How does a small helical protein grip a surface that is mostly polar? The site here, on a KTSC domain-containing protein from Pseudomonadota, combines a loop rich in hydrogen-bonding groups with an arginine-bearing helix. Water solvates both well, so a binder must pay for displacing it.

Target: MVRALALLLAQLAAAPIVSETVATGDRGAIDLATFECRDIDRSTVLQRVCYDRARHDLVVATSGGYARYCGVAAETVDRLLGAPSMGQFFNRHIRREAAGGRYDCSA

Starting binder: RIEELRKELLEKNPEFFAKTFKRQEKEFEKLTKNLSPEKRKIIEEQYEQQLEVFLKRAKKIDAKSPEFEKFVENEFVAFLEFLEDEINQ

The two are predicted to dock like this:
């Protein structure tokens, strides 16, 4: 009976679902519950990359905080994650493109 | 903490990292020389965070490998590009 009870208690200890919210500089908080997030350990610039495949929303963490980019194709995110330098790819193909009006979230 | 990471890397490859750290300091001063004190402080905090990440990653790579110098150059370029864009926003 003690062994069966211990087995039952172990089965009831399922991990809770926890919603994560992060602050951005100018767009307020972003709920990351629908995002797949990756900690990045091969880039000086990028600390974390989060992507919502259904919405095409990209959220990145840098030393400047969290930033959100909209309308980002999954193919572009795959190229980012596989780039020889993720930091150079991000600077040139995401951030500077966004500065030119691409990936704007004010729709 | 940054000082400890720098000392460890200098022990592994003194000539390369002495040159690398001098270049990093020179380029950082060049980017920040005309900033207000408030803006400079913000950029310094970002620089220190990125420098710590860079140093930790450099510790993981064999300093004698051919990939090492390419890593250092690629990360340095990405690092400076990011800070320059932060300054110009």
């Amino acid at each position: 009976m003690v062994r069966a009870l211990a087995l039952l208690l172990a089965q009831l200890a399922a991990a809770p679902i926890v919603s994560e919210t992060v602050a951005t500089g100018d767009r307020g908080a972003i709920d990351l519950a629908t995002f797949e997030c990756r900690d990045i350990d091969r880039s000086t610039v990028l600390q974390r990359v989060c992507y919502d495949r259904a919405r095409h929303d990209l959220v990145v963490a840098t030393s400047g905080g969290y930033a959100r980019y909209c309308g980002v194709a999954a193919e572009t995110v795959d190229r980012l994650l596989g780039a020889p330098s993720m930091g150079q790819f991000f600077n040139r193909h995401i951030r500077r493109e966004a500065a030119g009006g691409r990936y704007d979230c004010s729709a | 903490r940054i000082e400890e990471l720098r000392k460890e890397l200098l022990e592994k490859n003194p000539e390369f990292f002495a040159k690398t750290f001098k270049r990093q300091e020179k380029e950082f001063e060049k980017l920040t020389k005309n900033l207000s004190p408030e803006k400079r402080k913000i950029i310094e905090e970002q620089y220190e965070q990125q420098l710590e990440v860079f140093l930790k990653r450099a510790k993981k790579i064999d300093a004698k490998s051919p990939e090492f110098e390419k890593f250092v150059e690629n990360e340095f370029v990405a690092f400076l590009e990011f800070l320059e864009d932060e300054i110009n926003q």

The binder's third helix meets the target's D41 to T44 and S63; its fourth reaches from that loop to target R92, R95 and R96. All structures and binding outcomes are computed by a model, not measured. Each mutant is compared with the reference, the best binder so far.

What happens when the starting binder takes Q46R, V53I and E81D?

Prediction: It ranks far worse and has no reliable pose. Binder E81 hydrogen-bonds to target N91 and pairs with R92. A shorter acid may reach them poorly, though any of the mutations could be responsible.

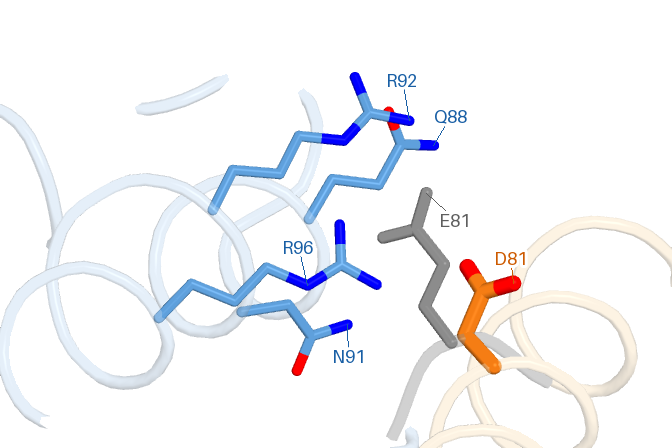
E81D, overlaid on the reference pose, near target N91 and R92 (old side chain gray, new orange, target blue). In every panel, a dashed line is a polar contact in that particular model; the discussion ignores those that don't recur across predictions.

What about V53I with R57K and F71W?

Prediction: Binding improves, making this the reference. I53 extends its packing from target T44 to Q47. K57 trades arginine's hydrogen bond to the target's D41 backbone for bonds to Q47 and the backbone of I40 and S43. W71 packs against target R42 and bonds to its backbone, which phenylalanine's ring cannot do. Any of these gains may contribute.

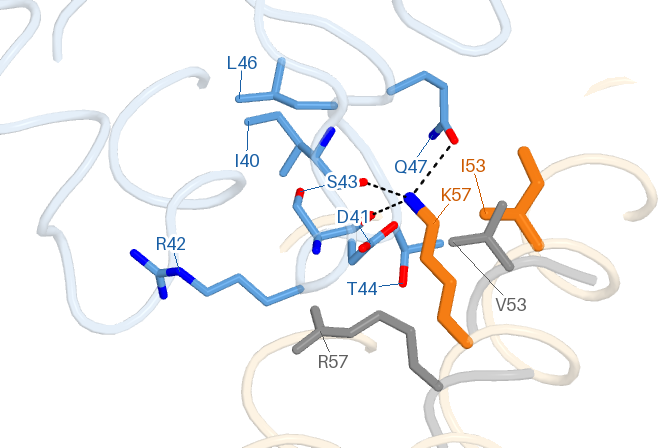
R57K and V53I beside target I40, S43, T44 and Q47.

How do F79Y, E81R and E86R fare?

Prediction: The mutant is far less likely to bind, and the model cannot place it confidently. In the reference, F79 touches target T44, while E81 and E86 form salt bridges with target R92 and R95. Reversing both charges plausibly brings repulsion.

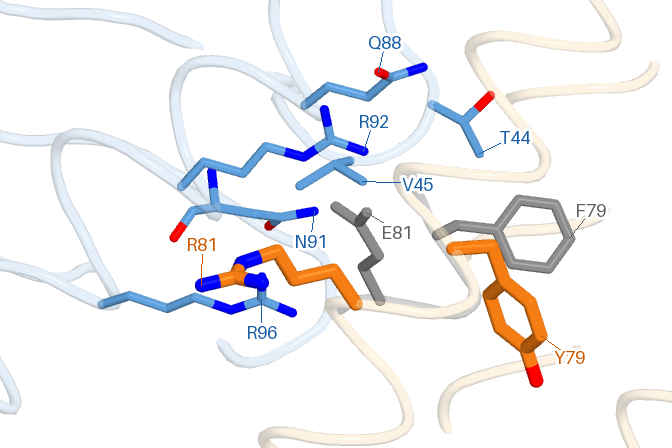
F79Y and E81R, overlaid on the reference pose, near target T44, N91 and R92.

And Q46S, I53T and E75K?

Prediction: These are computed to be strongly unfavorable, leaving the pose uncertain. Binder Q46 only grazes target S63, but I53 packs against target T44, and E75 hydrogen-bonds to that threonine's side chain and backbone. Lysine cannot accept hydrogen bonds, a possible cause.

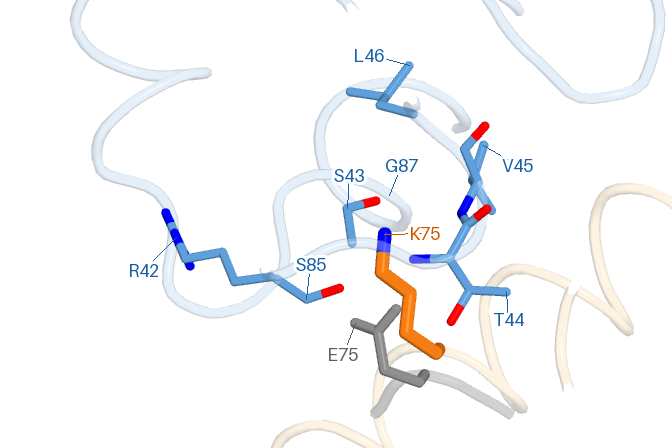
E75K, overlaid on the reference pose, near target S43 and T44.

What follows from K57E and A78L?

Prediction: Binding is greatly impaired, with no dependable pose. Glutamate cannot donate K57's hydrogen bonds to the target loop, and leucine may crowd the spot where A78 sits against target G87 and Q88.

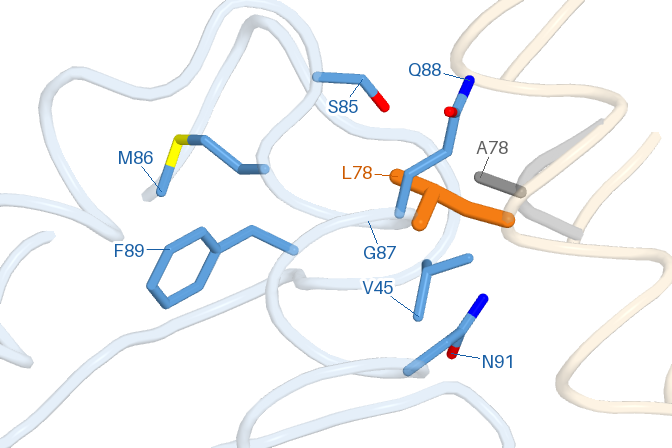
A78L, overlaid on the reference pose, near target G87 and Q88.

Where do I53V, V77I and E81R lead?

Prediction: They rank far worse, and no convincing complex emerges. The mutations trim the side chain on target Q47, enlarge the one on Q88 and put a positive charge beside R92. The last seems the most disruptive, but is not tested alone.

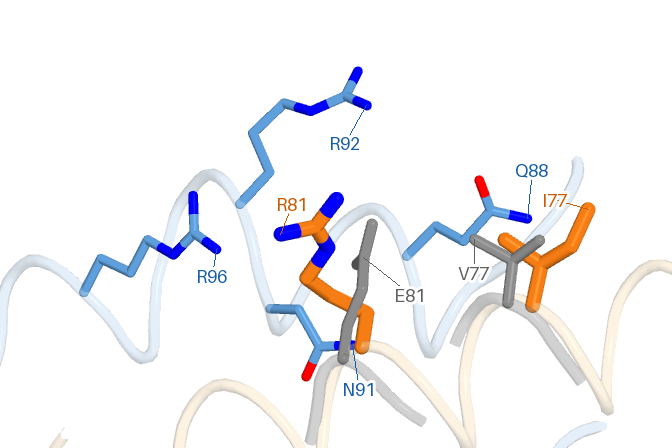
E81R and V77I near target Q88, N91 and R92.

What do Q49R and F82Y do?

Prediction: The ranking is about the same, so the reference stays. Binder position 49 skims target S63 either way. Y82 keeps phenylalanine's packing on target V45, T62 and R95 and adds a hydrogen bond to T62, without evident benefit.

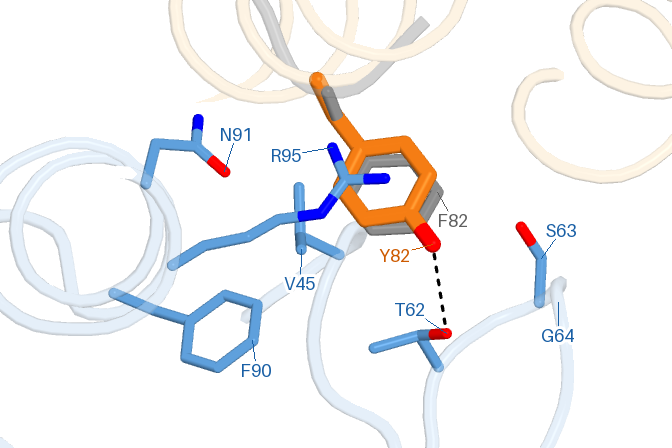
F82Y among target V45, T62 and R95.

Suppose we make T32I and F79I?

Prediction: The pair is computed to be favorable and is carried forward. Position 32, in the binder's second helix, has no lasting target contact, and I79 packs on target T44 as F79 did. Elsewhere, K57 gains a bond to the target's L46 backbone and E81 packs against target N91. A subtle repositioning is possible; the mutated residues' own contacts do not explain the gain.

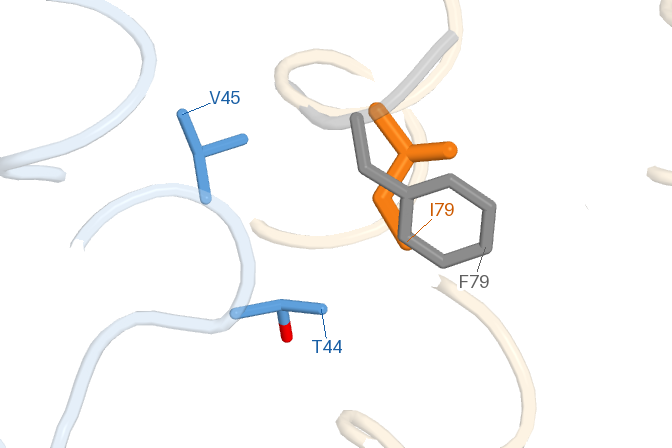
F79I beside target T44 and V45.

How does this reference respond to A78I and E81Q?

Prediction: It becomes much less likely to bind, with no trustworthy pose. Isoleucine adds bulk against target G87 and Q88, and glutamine removes the charge that pairs with R92. Either could account for the result.

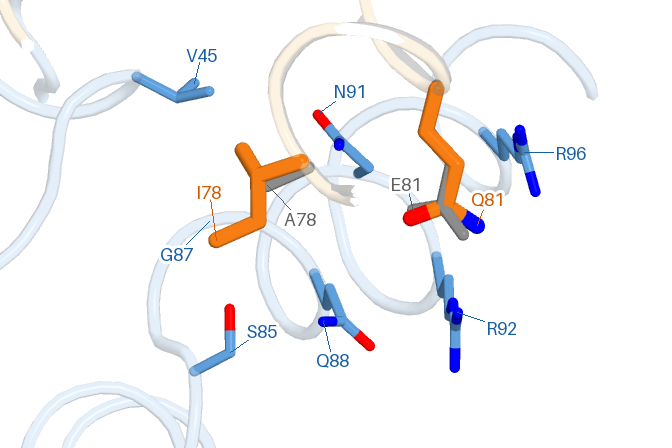
A78I and E81Q, overlaid on the reference pose, near target G87, Q88 and R92.

What if T20L accompanies K57R and I79F?

Prediction: The mutant ranks far worse. L20 makes no steady target contact, and F79 still touches target T44. R57 replaces lysine's network with a bond to the target's D41 backbone, while binder F54, W71 and E81 lose packing. Lysine may fit this loop better, though its effect is not isolated.

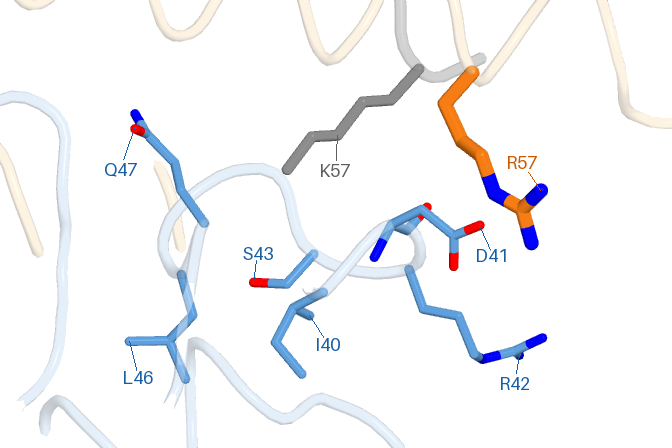
K57R beside target I40, D41, S43, L46 and Q47.

What comes of E81D, F82T and D85E?

Prediction: Together they impair binding greatly. D81 and E85 keep the salt bridges to target R92 and R96, but D81 loses the hydrogen bond to N91. T82 bonds to target N91 yet gives up the ring's packing on V45, T62 and R95. Charge pairing alone seems insufficient.

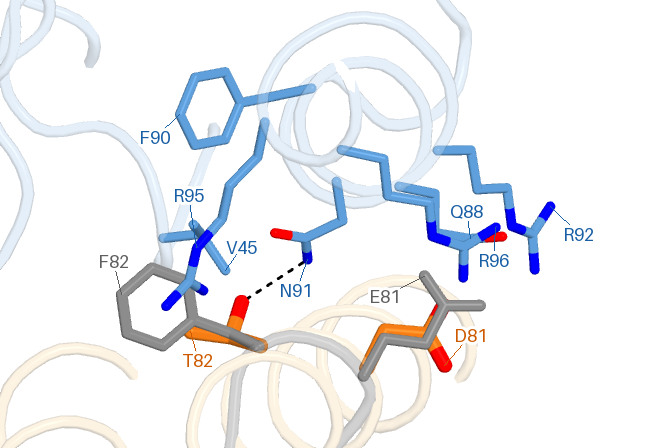
F82T and E81D near target V45, N91, R92 and R95.

How about N74D with E81R?

Prediction: This pair ranks worse. D74 adds a hydrogen bond to target Q88, but R81 loses both the bond to N91 and the salt bridge to R92. Those losses probably outweigh the addition.

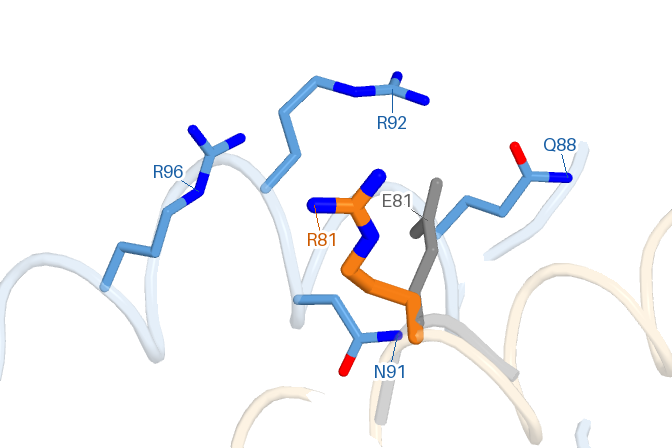
E81R near target N91 and R92.

What is the effect of N74S, F82L and D85N?

Prediction: The combination is computed to be highly unfavorable. S74 no longer packs on target S85. L82 still touches target V45 and R95, but loses T62 and its backbone bond to R95. Neutral N85 forfeits the salt bridge to target R96. The damage may be cumulative.

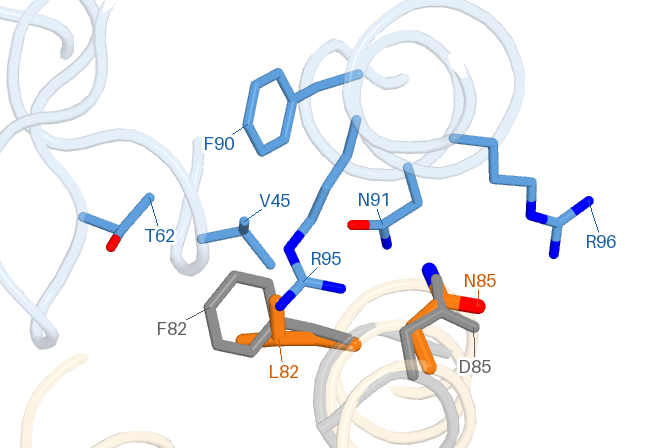
F82L and D85N near target V45, T62, R95 and R96.

Where do I53V, K57Y and E75D leave us?

Prediction: Binding is impaired. D75 preserves the hydrogen bonds to target T44, but V53 no longer reaches Q47, and Y57 rests on D41 and R42 without lysine's hydrogen bonds. New contacts from binder Q46 and Q50 apparently do not compensate.

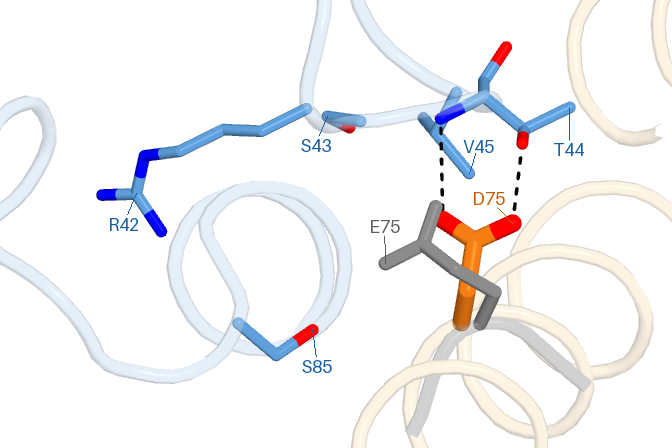
E75D beside target S43 and T44.

What about N74M, V77Y and F82T?

Prediction: By the model, this mutant is far less likely to bind. M74 touches target P84 and S85 but loses the backbone bond to Q88, which Y77 only brushes. T82 again sheds the ring's packing, a likely contributor, and binder E86 loses its salt bridge to target R95.

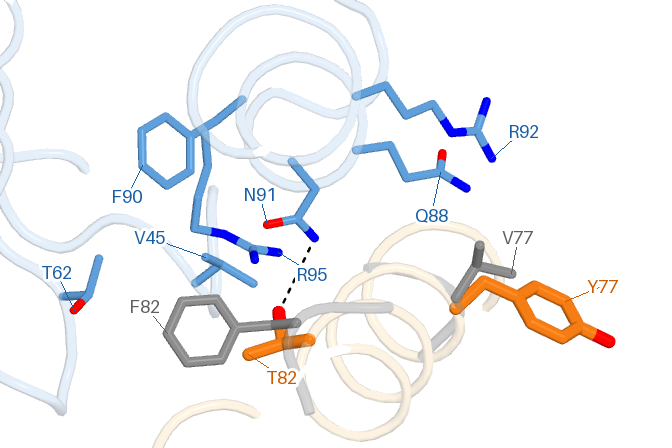
F82T and V77Y near target V45, T62, Q88 and R95.

And if we make Q49T, E81S and D85W?

Prediction: The result ranks far worse. T49 remains marginal at target S63. S81 and W85 pack on target N91 and R95, respectively, but the salt bridges to R92 and R96 vanish, suggesting that packing cannot replace charge here.

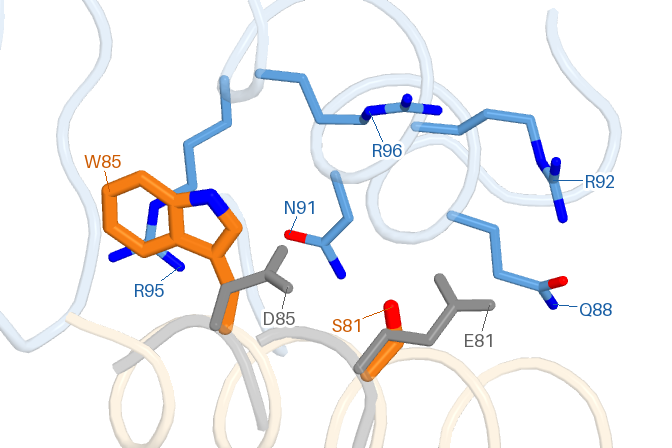
E81S and D85W near target N91, R92, R95 and R96.

The best design overall carries T32I, V53I, R57K, F71W and F79I. It ranks far better than the start, with a confidently predicted interface.

Final binder: RIEELRKELLEKNPEFFAKTFKRQEKEFEKLIKNLSPEKRKIIEEQYEQQLEIFLKKAKKIDAKSPEFEKWVENEFVAILEFLEDEINQ

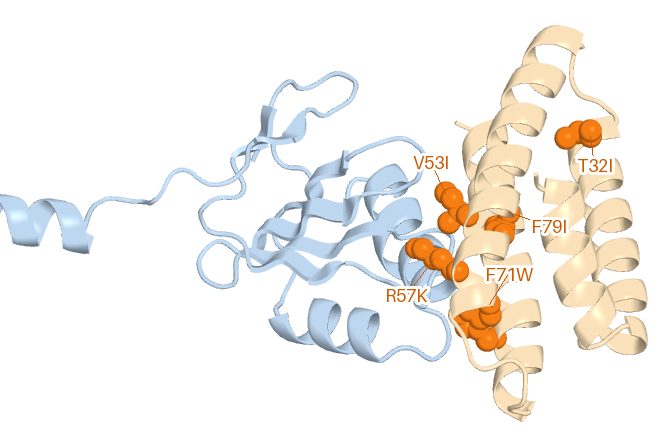
The final complex, target pale blue and binder pale orange, with side chains changed from the start as orange spheres.

So what does this target want? With the caution that mutations always come in groups, the predictions favor matching its loop with hydrogen bonds: binder K57 and W71 donate to the backbone, and an acid at 75 accepts from target T44. Hydrophobic I53, F54 and I79 pack around that threonine.

Along the target helix, they favor a small residue at binder position 78, glutamate at 81 for target N91 and R92, and acids at 85 and 86 for R96 and R95. Binder position 82 suits an aromatic ring, phenylalanine or tyrosine, against target V45, T62 and R95. The changes to avoid, by these predictions, are bulk at 78, a smaller side chain at 82, replacing K57, and neutralizing or reversing the acids that face the target's arginines.